A nanobody against archaeal Alba

The target is Alba, a DNA/RNA-binding protein from a Candidatus Bathyarchaeota archaeon.

Target sequence, possibly one domain of the protein: MGSQLDTIKVGKKEVWAYVTACITSFNSGCKELTIRARGDAISKAVDVVNSLERSFLKKIDIKDIKISSDELEDGDKKIWKSAIEIRIAIS

Starting nanobody (VHH): QVQLVESGGGLVQPGGSLRLSCAASGFTSGTNLMAWFRQAPGKEREGVSWLAISDGTKTYVDSVKDRFTISRHNANNTVYLQMNMLKPEDTAIYYCAAIEFSYRGGSLSSTLYWGQGTQVTVSS

Computed backbone of the complex, before any changes:
């Protein structure tokens, strides 16, 4: 059973773990995924998207890319982290 | 030289079982994702199952879920596809595939390798 709001948050795992998660979501009936990452994981998120078409053997359409500077709280201090959001669909 | 060699295909009646094997050799860096694909007559090659080598995560297309099982023997570089409750629509050439990921100077590259395929025919 697919989810209307499937988001994959890229973190410390290897690229292929996130590629497999994307394939699993598409195999479950999802048509669209959002890939999110912050900081050092941003490059990995792009690698996930770029590797997916070869791994799944289906055309992947990039619907939207957003970059931001996310405000986070660390105790009573504020910190800012670069972030990316990539919205993809199978076509 | 990277080589993937499939075996275990054949003719089987509906409801029967087959176990496909894929012997992998020649990789210069670790194989990170192994997969089975199939191509039925007149159709495009489609994915069947994927196995992430590092953590053992598996996924399947819906049409084979609960009938097919991908697995790996830890002692060698052999990946298996156990196919149960076979149907005529499973008739296809089955291909083993490997996606090898490597980093050079911080850049990720990936290479897709194919075996030559093994025929599976499900017919009464």
């Amino acid at each position: 059973m697919g989810s209307q709001l499937d988001t994959i948050k890229v973190g410390k795992k290897e690229v292929w773990a996130y590629v497999t998660a994307c394939i699993t979501s598409f195999n479950s009936g999802c048509k669209e995924l959002t890939i999110r990452a912050r900081g050092d994981a941003i490059s990995k998120a792009v690698d996930v998207v770029n590797s997916l078409e070869r791994s799944f053997l289906k055309k992947i359409d990039i619907k939207d890319i957003k970059i931001s500077s996310d405000e986070l709280e660390d105790g009573d201090k504020k910190i800012w982290k670069s972030a990316i959001e990539i919205r993809i669909a199978i076509s | 030289q990277v080589q993937l060699v499939e075996s275990g295909g054949g003719l089987v009646q509906p409801g029967g079982s087959l176990r496909l094997s894929c012997a992998a050799s020649g990789f210069t860096s670790g194989t990170n994702l192994m997969a089975w694909f199939r191509q039925a007559p007149g159709k495009e090659r489609e994915g069947v199952s994927w196995l992430a080598i590092s953590d053992g995560t598996k996924t399947y297309v819906d049409s084979v879920k609960d009938r097919f099982t991908i697995s790996r023997h830890n002692a060698n570089n052999t990946v298996y596809l156990q196919m149960n409750m076979l149907k005529p629509e499973d008739t296809a050439i089955y291909y083993c595939a490997a996606i090898e990921f490597s980093y050079r100077g911080g850049s990720l590259s990936s290479t897709l390798y194919w075996g030559q395929g093994t025929q599976v025919t499900v017919s009464s």

The site is mostly helical. One target stretch presents Val15, Trp16, Val19, Thr20, Ile23, Thr24 and Asn27; another presents Lys44, Asp47, Ser51, Arg54, Ser55 and Phe56, followed by Leu57 in a loop. Numbering is sequential along each chain and follows no antibody scheme. All structures and binding effects here are computed, not measured. Each variant edits the current lead, initially the starting nanobody, and is compared with it.

Variant 1. The edit is I99S, in CDR3, where the binder's Ile99 packs against target Ser55. The predicted classification is affinity-reducing. Ser99 forms a hydrogen bond to Ser55, but this probably does not repay the lost nonpolar bulk, since both hydroxyls could bond with water just as well.

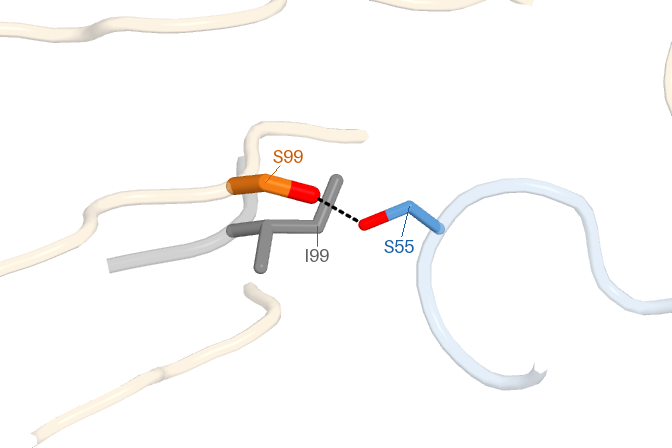
The I99S edit beside target Ser55, with the old side chain gray, the new one orange and target residues blue. Here and below, any dashes link polar atoms that lie close in one sampled model; the text follows the consensus of the predictions, so the two can differ.

Variant 2. Consider L33F with L108E. The binder's Leu33, in CDR1, grazes target Val19, Thr20 and Ser55, while Leu108, in CDR3, packs against target Val15 and Asp47. Relative to the current lead, predicted affinity is lowered. Phe33 packs against Thr20, Ile23 and Ser55. Glu108 gains a salt bridge to Arg54 but leaves Val15 and stays beside the acidic Asp47. Charge repulsion or crowding by the new ring could be responsible, and the pairing does not separate them.

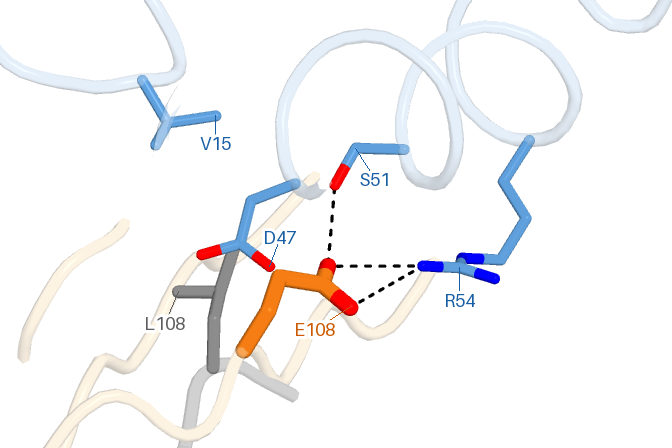
The L108E edit with target Val15, Asp47, Ser51 and Arg54.

Variant 3. I99R replaces the isoleucine that rests on target Ser55. For this variant, predicted affinity falls steeply. No reliable bound arrangement emerges, so there are no new contacts to read. A long cation may be hard to fit here, particularly near target Arg54.

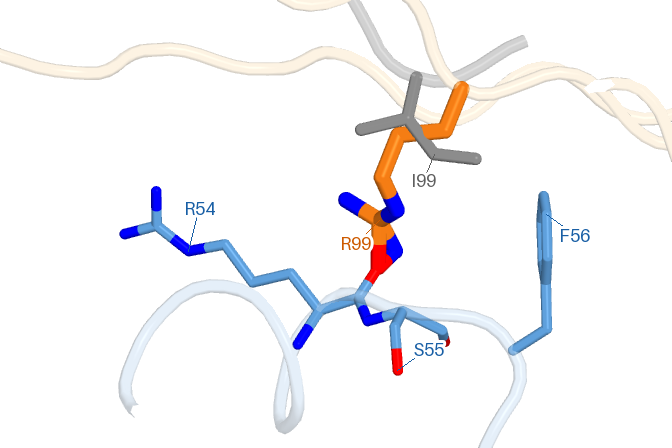
The I99R edit with target Arg54, Ser55 and Phe56.

Variant 4. W50L alters CDR2, where the binder's Trp50 packs against target Ile23 and Phe56 and hydrogen-bonds to the backbone of Ser55. In the presence of this edit, modelled binding appears greatly diminished. The nanobody cannot be placed with confidence. Leucine keeps the hydrophobicity but has neither the broad ring nor the NH donor of tryptophan, and either could matter.

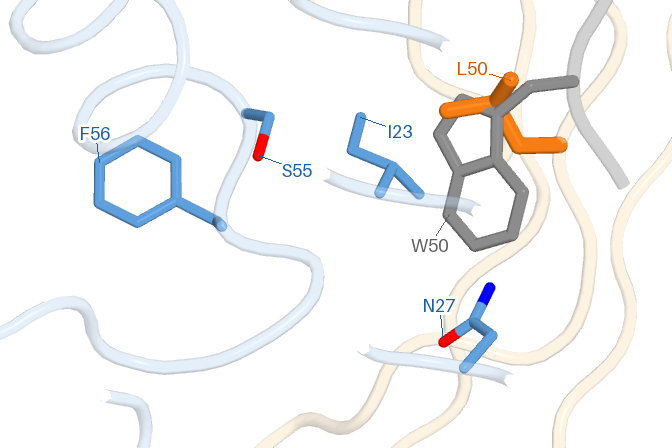
The W50L edit with target Ile23, Asn27, Ser55 and Phe56.

Variant 5. The edit is T59Q, in CDR2, where the binder's Thr59 packs against target Ile23 and Thr24 and hydrogen-bonds to Asn27. The predicted classification is strongly affinity-reducing. The binding geometry becomes uncertain. Glutamine can also form hydrogen bonds, but its longer reach may not suit a spot so close to the target helix.

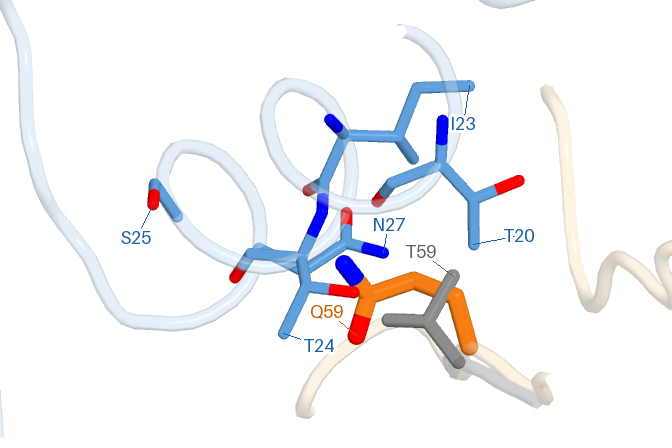
The T59Q variant laid onto the earlier design's pose, with target Thr20, Ile23, Thr24 and Asn27.

Variant 6. Consider T59N with F101L. The binder's Thr59 meets target Ile23, Thr24 and Asn27, and Phe101, in CDR3, lies against target Val15, Trp16 and Ser51. Predicted affinity is sharply lowered. No dependable complex is obtained. Another amide at 59 may repeat the trouble seen with glutamine, and leucine at 101 may cover the hydrophobic patch less well, but neither edit is isolated.

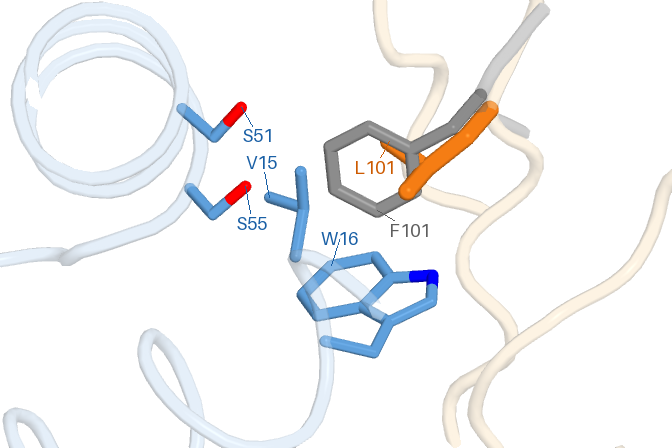
The F101L edit with target Val15, Trp16, Ser51 and Ser55.

Variant 7. L33Q is combined with L108M. The binder's Leu33 brushes target Val19, Thr20 and Ser55, and Leu108 rests on target Val15 and Asp47. For this variant, predicted affinity falls a long way. The model settles on no convincing placement. Methionine is the milder substitution, so a polar amide at a partly buried position 33 is a plausible cause, though this pair alone cannot show it.

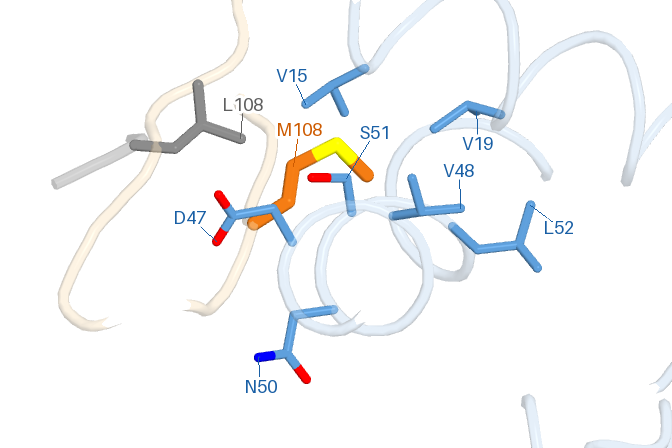
L108M, with the variant laid onto the earlier design's pose, near target Val15, Val19, Asp47 and Ser51.

Variant 8. S54G changes a CDR2 serine that both packs against and hydrogen-bonds to target Trp16. In the presence of this edit, modelled binding appears enhanced, and the variant becomes the current lead. Gly54 only skims Trp16, and the binder's Thr59 loses its packing on Ile23. These contacts do not explain the gain. The serine hydroxyl may cost more to hold in place than its hydrogen bond returns.

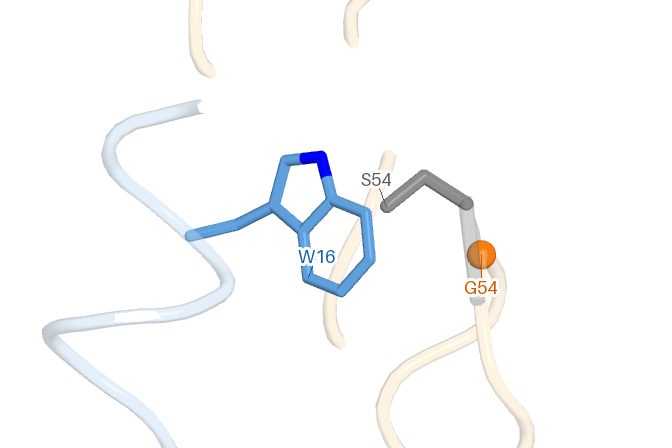
The S54G edit beside target Trp16.

Variant 9. The edits are T57H and T59S, both in CDR2. The binder's Thr57 packs against target Thr20, while Thr59 packs against Thr24 and hydrogen-bonds to Asn27. The predicted classification is strongly affinity-reducing. Ser59 keeps the contacts of Thr59, but His57 hardly reaches Thr20. Elsewhere, binder Arg45 loses target Leu57 and binder Phe101 loses target Val19. Such scattered losses suggest that the whole nanobody shifts, although either edit could cause this.

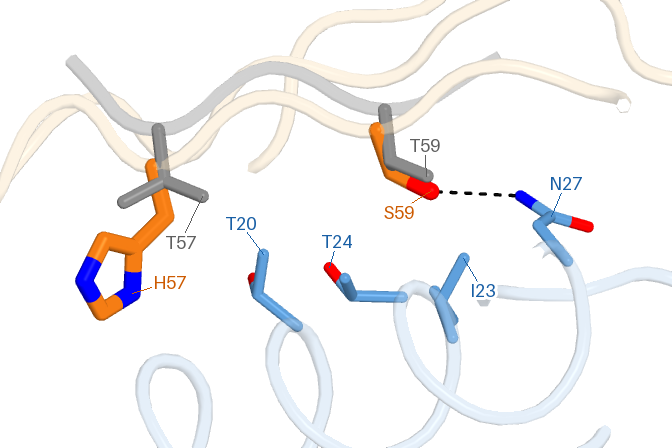
The T57H and T59S edits with target Thr20, Ile23, Thr24 and Asn27.

Variant 10. Consider S109R, at a CDR3 serine with no persistent target contact. Predicted affinity is neither appreciably raised nor lowered, and the current lead stands. Arg109 also makes no lasting contact. It probably faces solvent, where a large charged group costs little and earns little.

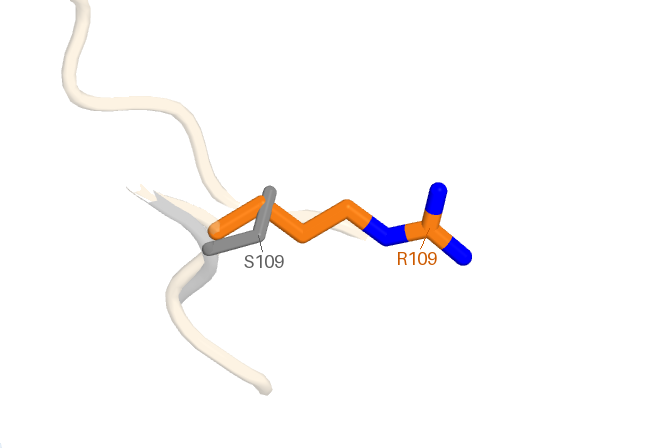
The S109R edit, with no target residue close enough to be drawn.

Variant 11. A52P replaces a CDR2 alanine that packs against target Trp16 and Thr20. For this variant, predicted affinity falls sharply. No trustworthy bound structure results. Proline adds bulk, removes a backbone NH and restricts the chain, any of which could disturb the segment that also carries the binder's Trp50.

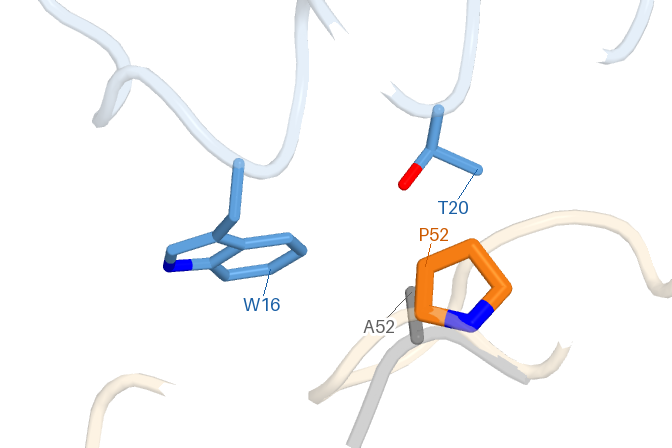
The A52P variant laid onto the earlier design's pose, with target Trp16 and Thr20.

Variant 12. G54L puts a side chain where the binder's Gly54 makes only glancing contact with target Trp16. In the presence of this edit, modelled binding appears essentially unaffected, so glycine stays. Leu54 packs against Trp16 without a clear benefit. Because leucine does about as well as glycine, the earlier gain more likely reflects removing serine than a need for small size or flexibility.

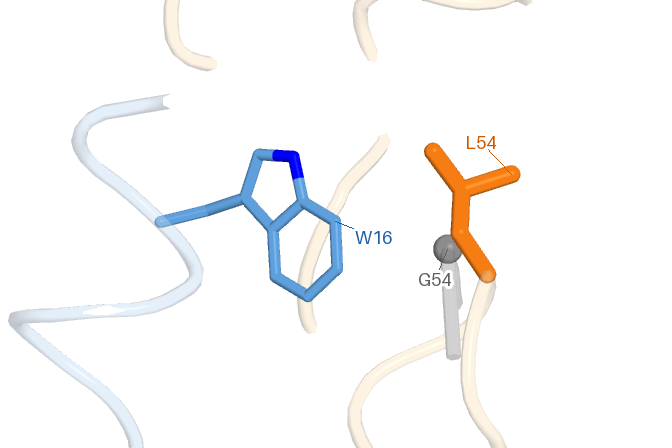
The G54L edit beside target Trp16.

Variant 13. The edits are G54L and L108M. The binder's Gly54 skims target Trp16, and Leu108 packs against target Val15 and Asp47. The predicted classification is affinity-neutral, and neither edit is kept. Leu54 again meets Trp16, and Met108 preserves the contacts of leucine. Methionine thus seems tolerated, which points to L33Q as the likelier problem in variant 7, although the background differs.

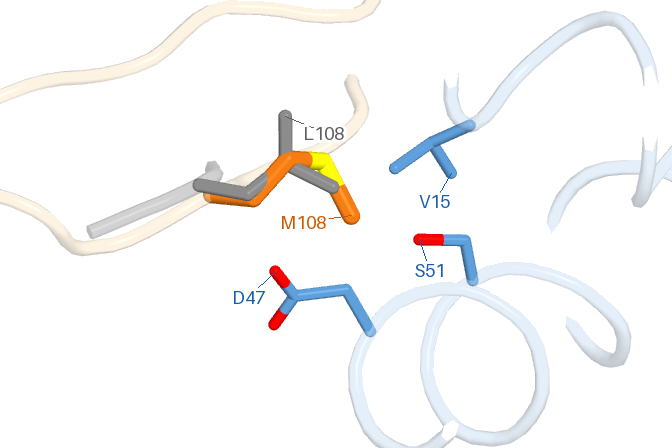
The L108M edit with target Val15, Asp47 and Ser51.

Variant 14. Consider L108H, again at the binder leucine lying on target Val15 and Asp47. Predicted affinity is about unchanged, and the current lead remains. His108 keeps that packing, reaches Lys44, and hydrogen-bonds to Asp47 through both side chain and backbone. Meanwhile, binder Ser110 loses its backbone hydrogen bond to target Arg54. The gains may be offset by that loss and by the cost of stripping water from histidine.

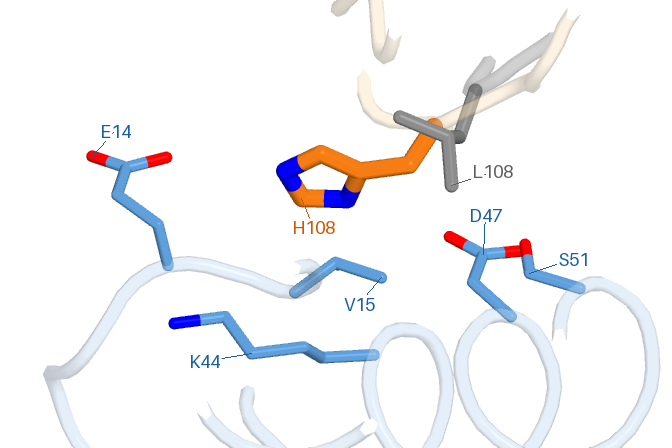
The L108H edit with target Val15, Lys44, Asp47 and Ser51.

Variant 15. L108F is combined with S110D in CDR3. The binder's Leu108 packs against target Val15 and Asp47, and Ser110 hydrogen-bonds to target Arg54 through side chain and backbone. For this variant, predicted affinity rises, and both edits join S54G in the current lead. Phe108 retains the leucine's contacts and extends to Ser51. Asp110 packs against Ser51 and forms a salt bridge with Arg54. Unlike Glu108 in variant 2, this arrangement pairs an acid with Arg54 while keeping Val15 covered. That may explain the gain, but neither edit can be credited alone.

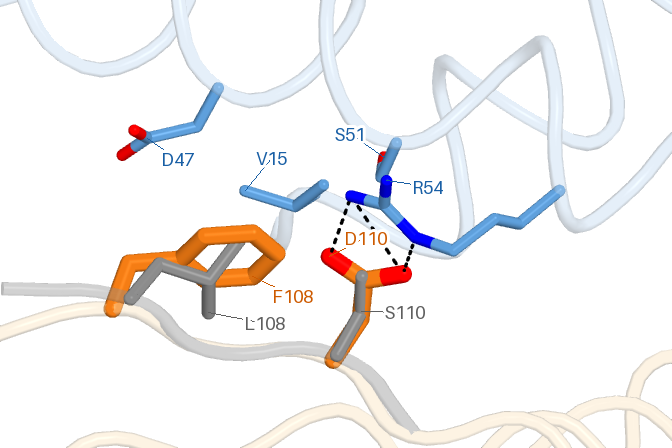
The L108F and S110D edits with target Val15, Asp47, Ser51 and Arg54.

Variant 16. I99P is combined with D110T. The binder's Ile99 rests on target Ser55, while Asp110 touches Ser51 and pairs with Arg54. In the presence of these edits, modelled binding appears diminished. Pro99 still packs against Ser55. Thr110 packs against and hydrogen-bonds to Ser51, and its backbone bonds to Arg54, but the salt bridge is gone. Target Ser51 also gains contact with binder Phe101 and loses Phe108. The missing charge pair, a proline-constrained CDR3, or both could account for the decline.

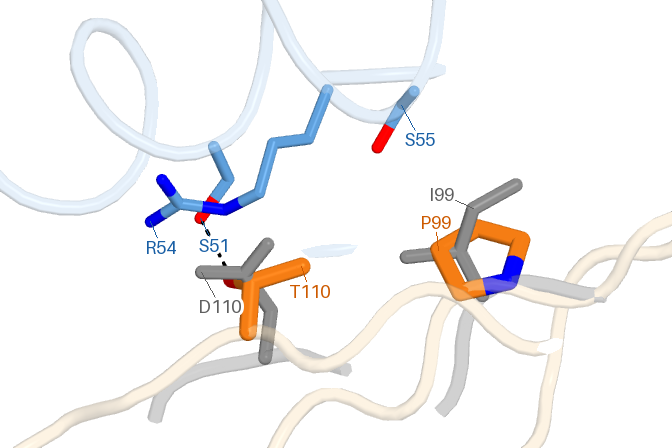
The I99P and D110T edits with target Ser51, Arg54 and Ser55.

Variant 17. The edit is L33I, where the binder's Leu33 lightly touches target Trp16, Val19, Thr20 and Ser55. The predicted classification is affinity-neutral, so leucine stays. Ile33 packs more definitely against Trp16 and Val19. An aliphatic side chain of the same size apparently fills the space about equally well.

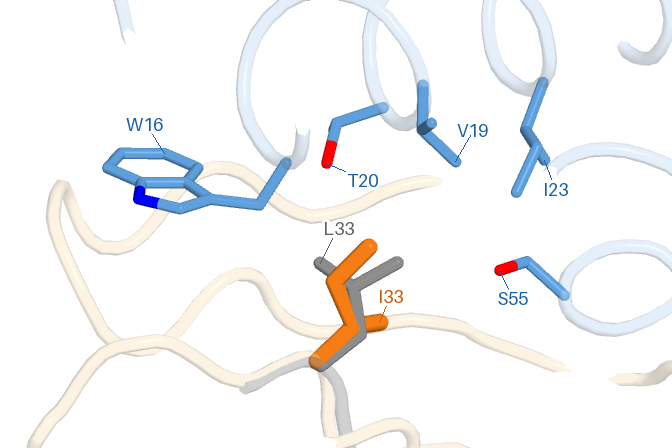
The L33I edit with target Trp16, Val19, Thr20, Ile23 and Ser55.

Variant 18. Consider L33E, at the same leucine bordering target Trp16, Val19, Thr20 and Ser55. Relative to the current lead, predicted affinity is greatly lowered. No well-defined complex is modelled. None of those neighbors offers a positive charge, so burying a carboxylate is probably costly. This agrees with the glutamine variant and suggests that a residue with only faint contacts can still need to be nonpolar.

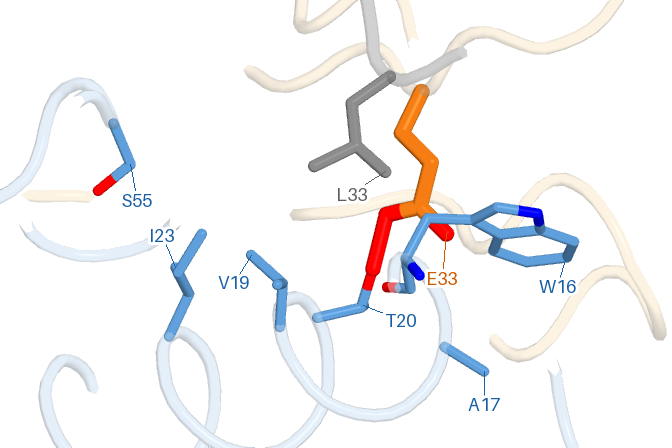
The L33E edit with target Trp16, Val19, Thr20, Ile23 and Ser55.

The best design overall is variant 15, carrying S54G, L108F and S110D. Its modelled interface is confident, and it is predicted to bind far better than the starting nanobody.

Final sequence: QVQLVESGGGLVQPGGSLRLSCAASGFTSGTNLMAWFRQAPGKEREGVSWLAIGDGTKTYVDSVKDRFTISRHNANNTVYLQMNMLKPEDTAIYYCAAIEFSYRGGSFSDTLYWGQGTQVTVSS

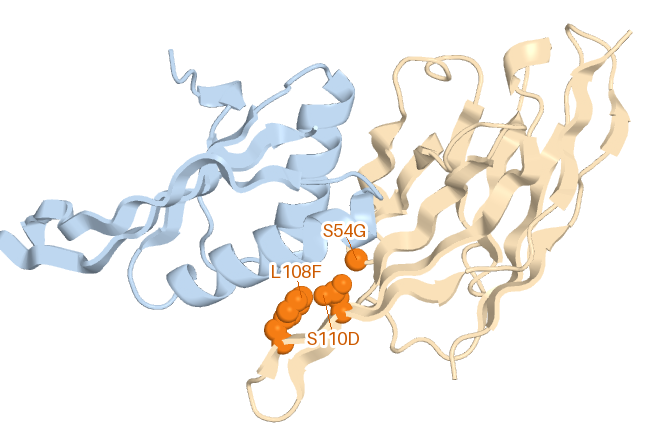
The whole final complex, with the target pale blue, the binder pale orange and side chains that differ from the start as orange spheres.

Against this target, the predictions favor nonpolar coverage of the helices, supported by well-placed polar partners. Binder Trp50 supplies a large ring for target Ile23 and Phe56 and a donor for the Ser55 backbone. Ile99 gives Ser55 aliphatic packing, and Phe101 covers Val15, Trp16 and Val19. In CDR2, the compact Ala52, Thr57 and Thr59 follow the target helix, with Thr59 bonding to Asn27. Binder Asp55 also packs against Trp16, and framework Phe37, Arg45 and Trp114 surround target Leu57, though these binder positions are untested.

The favored CDR3 combination is an aromatic at 108, against target Val15, Asp47 and Ser51, with an acid at 110 facing Arg54. Position 33 does best with leucine or isoleucine, 54 with glycine or leucine, and 109 tolerates serine or arginine. The predictions argue against an acid at 33, leucine at 50, proline at 52, glutamine at 59, and serine or arginine at 99. Paired edits also cast less certain doubt on glutamine or phenylalanine at 33, histidine at 57, asparagine or serine at 59, proline at 99, leucine at 101, glutamate at 108 and threonine at 110. An added hydrogen bond or salt bridge is not enough in itself, and the variants that trade nonpolar packing for one are predicted to bind less well.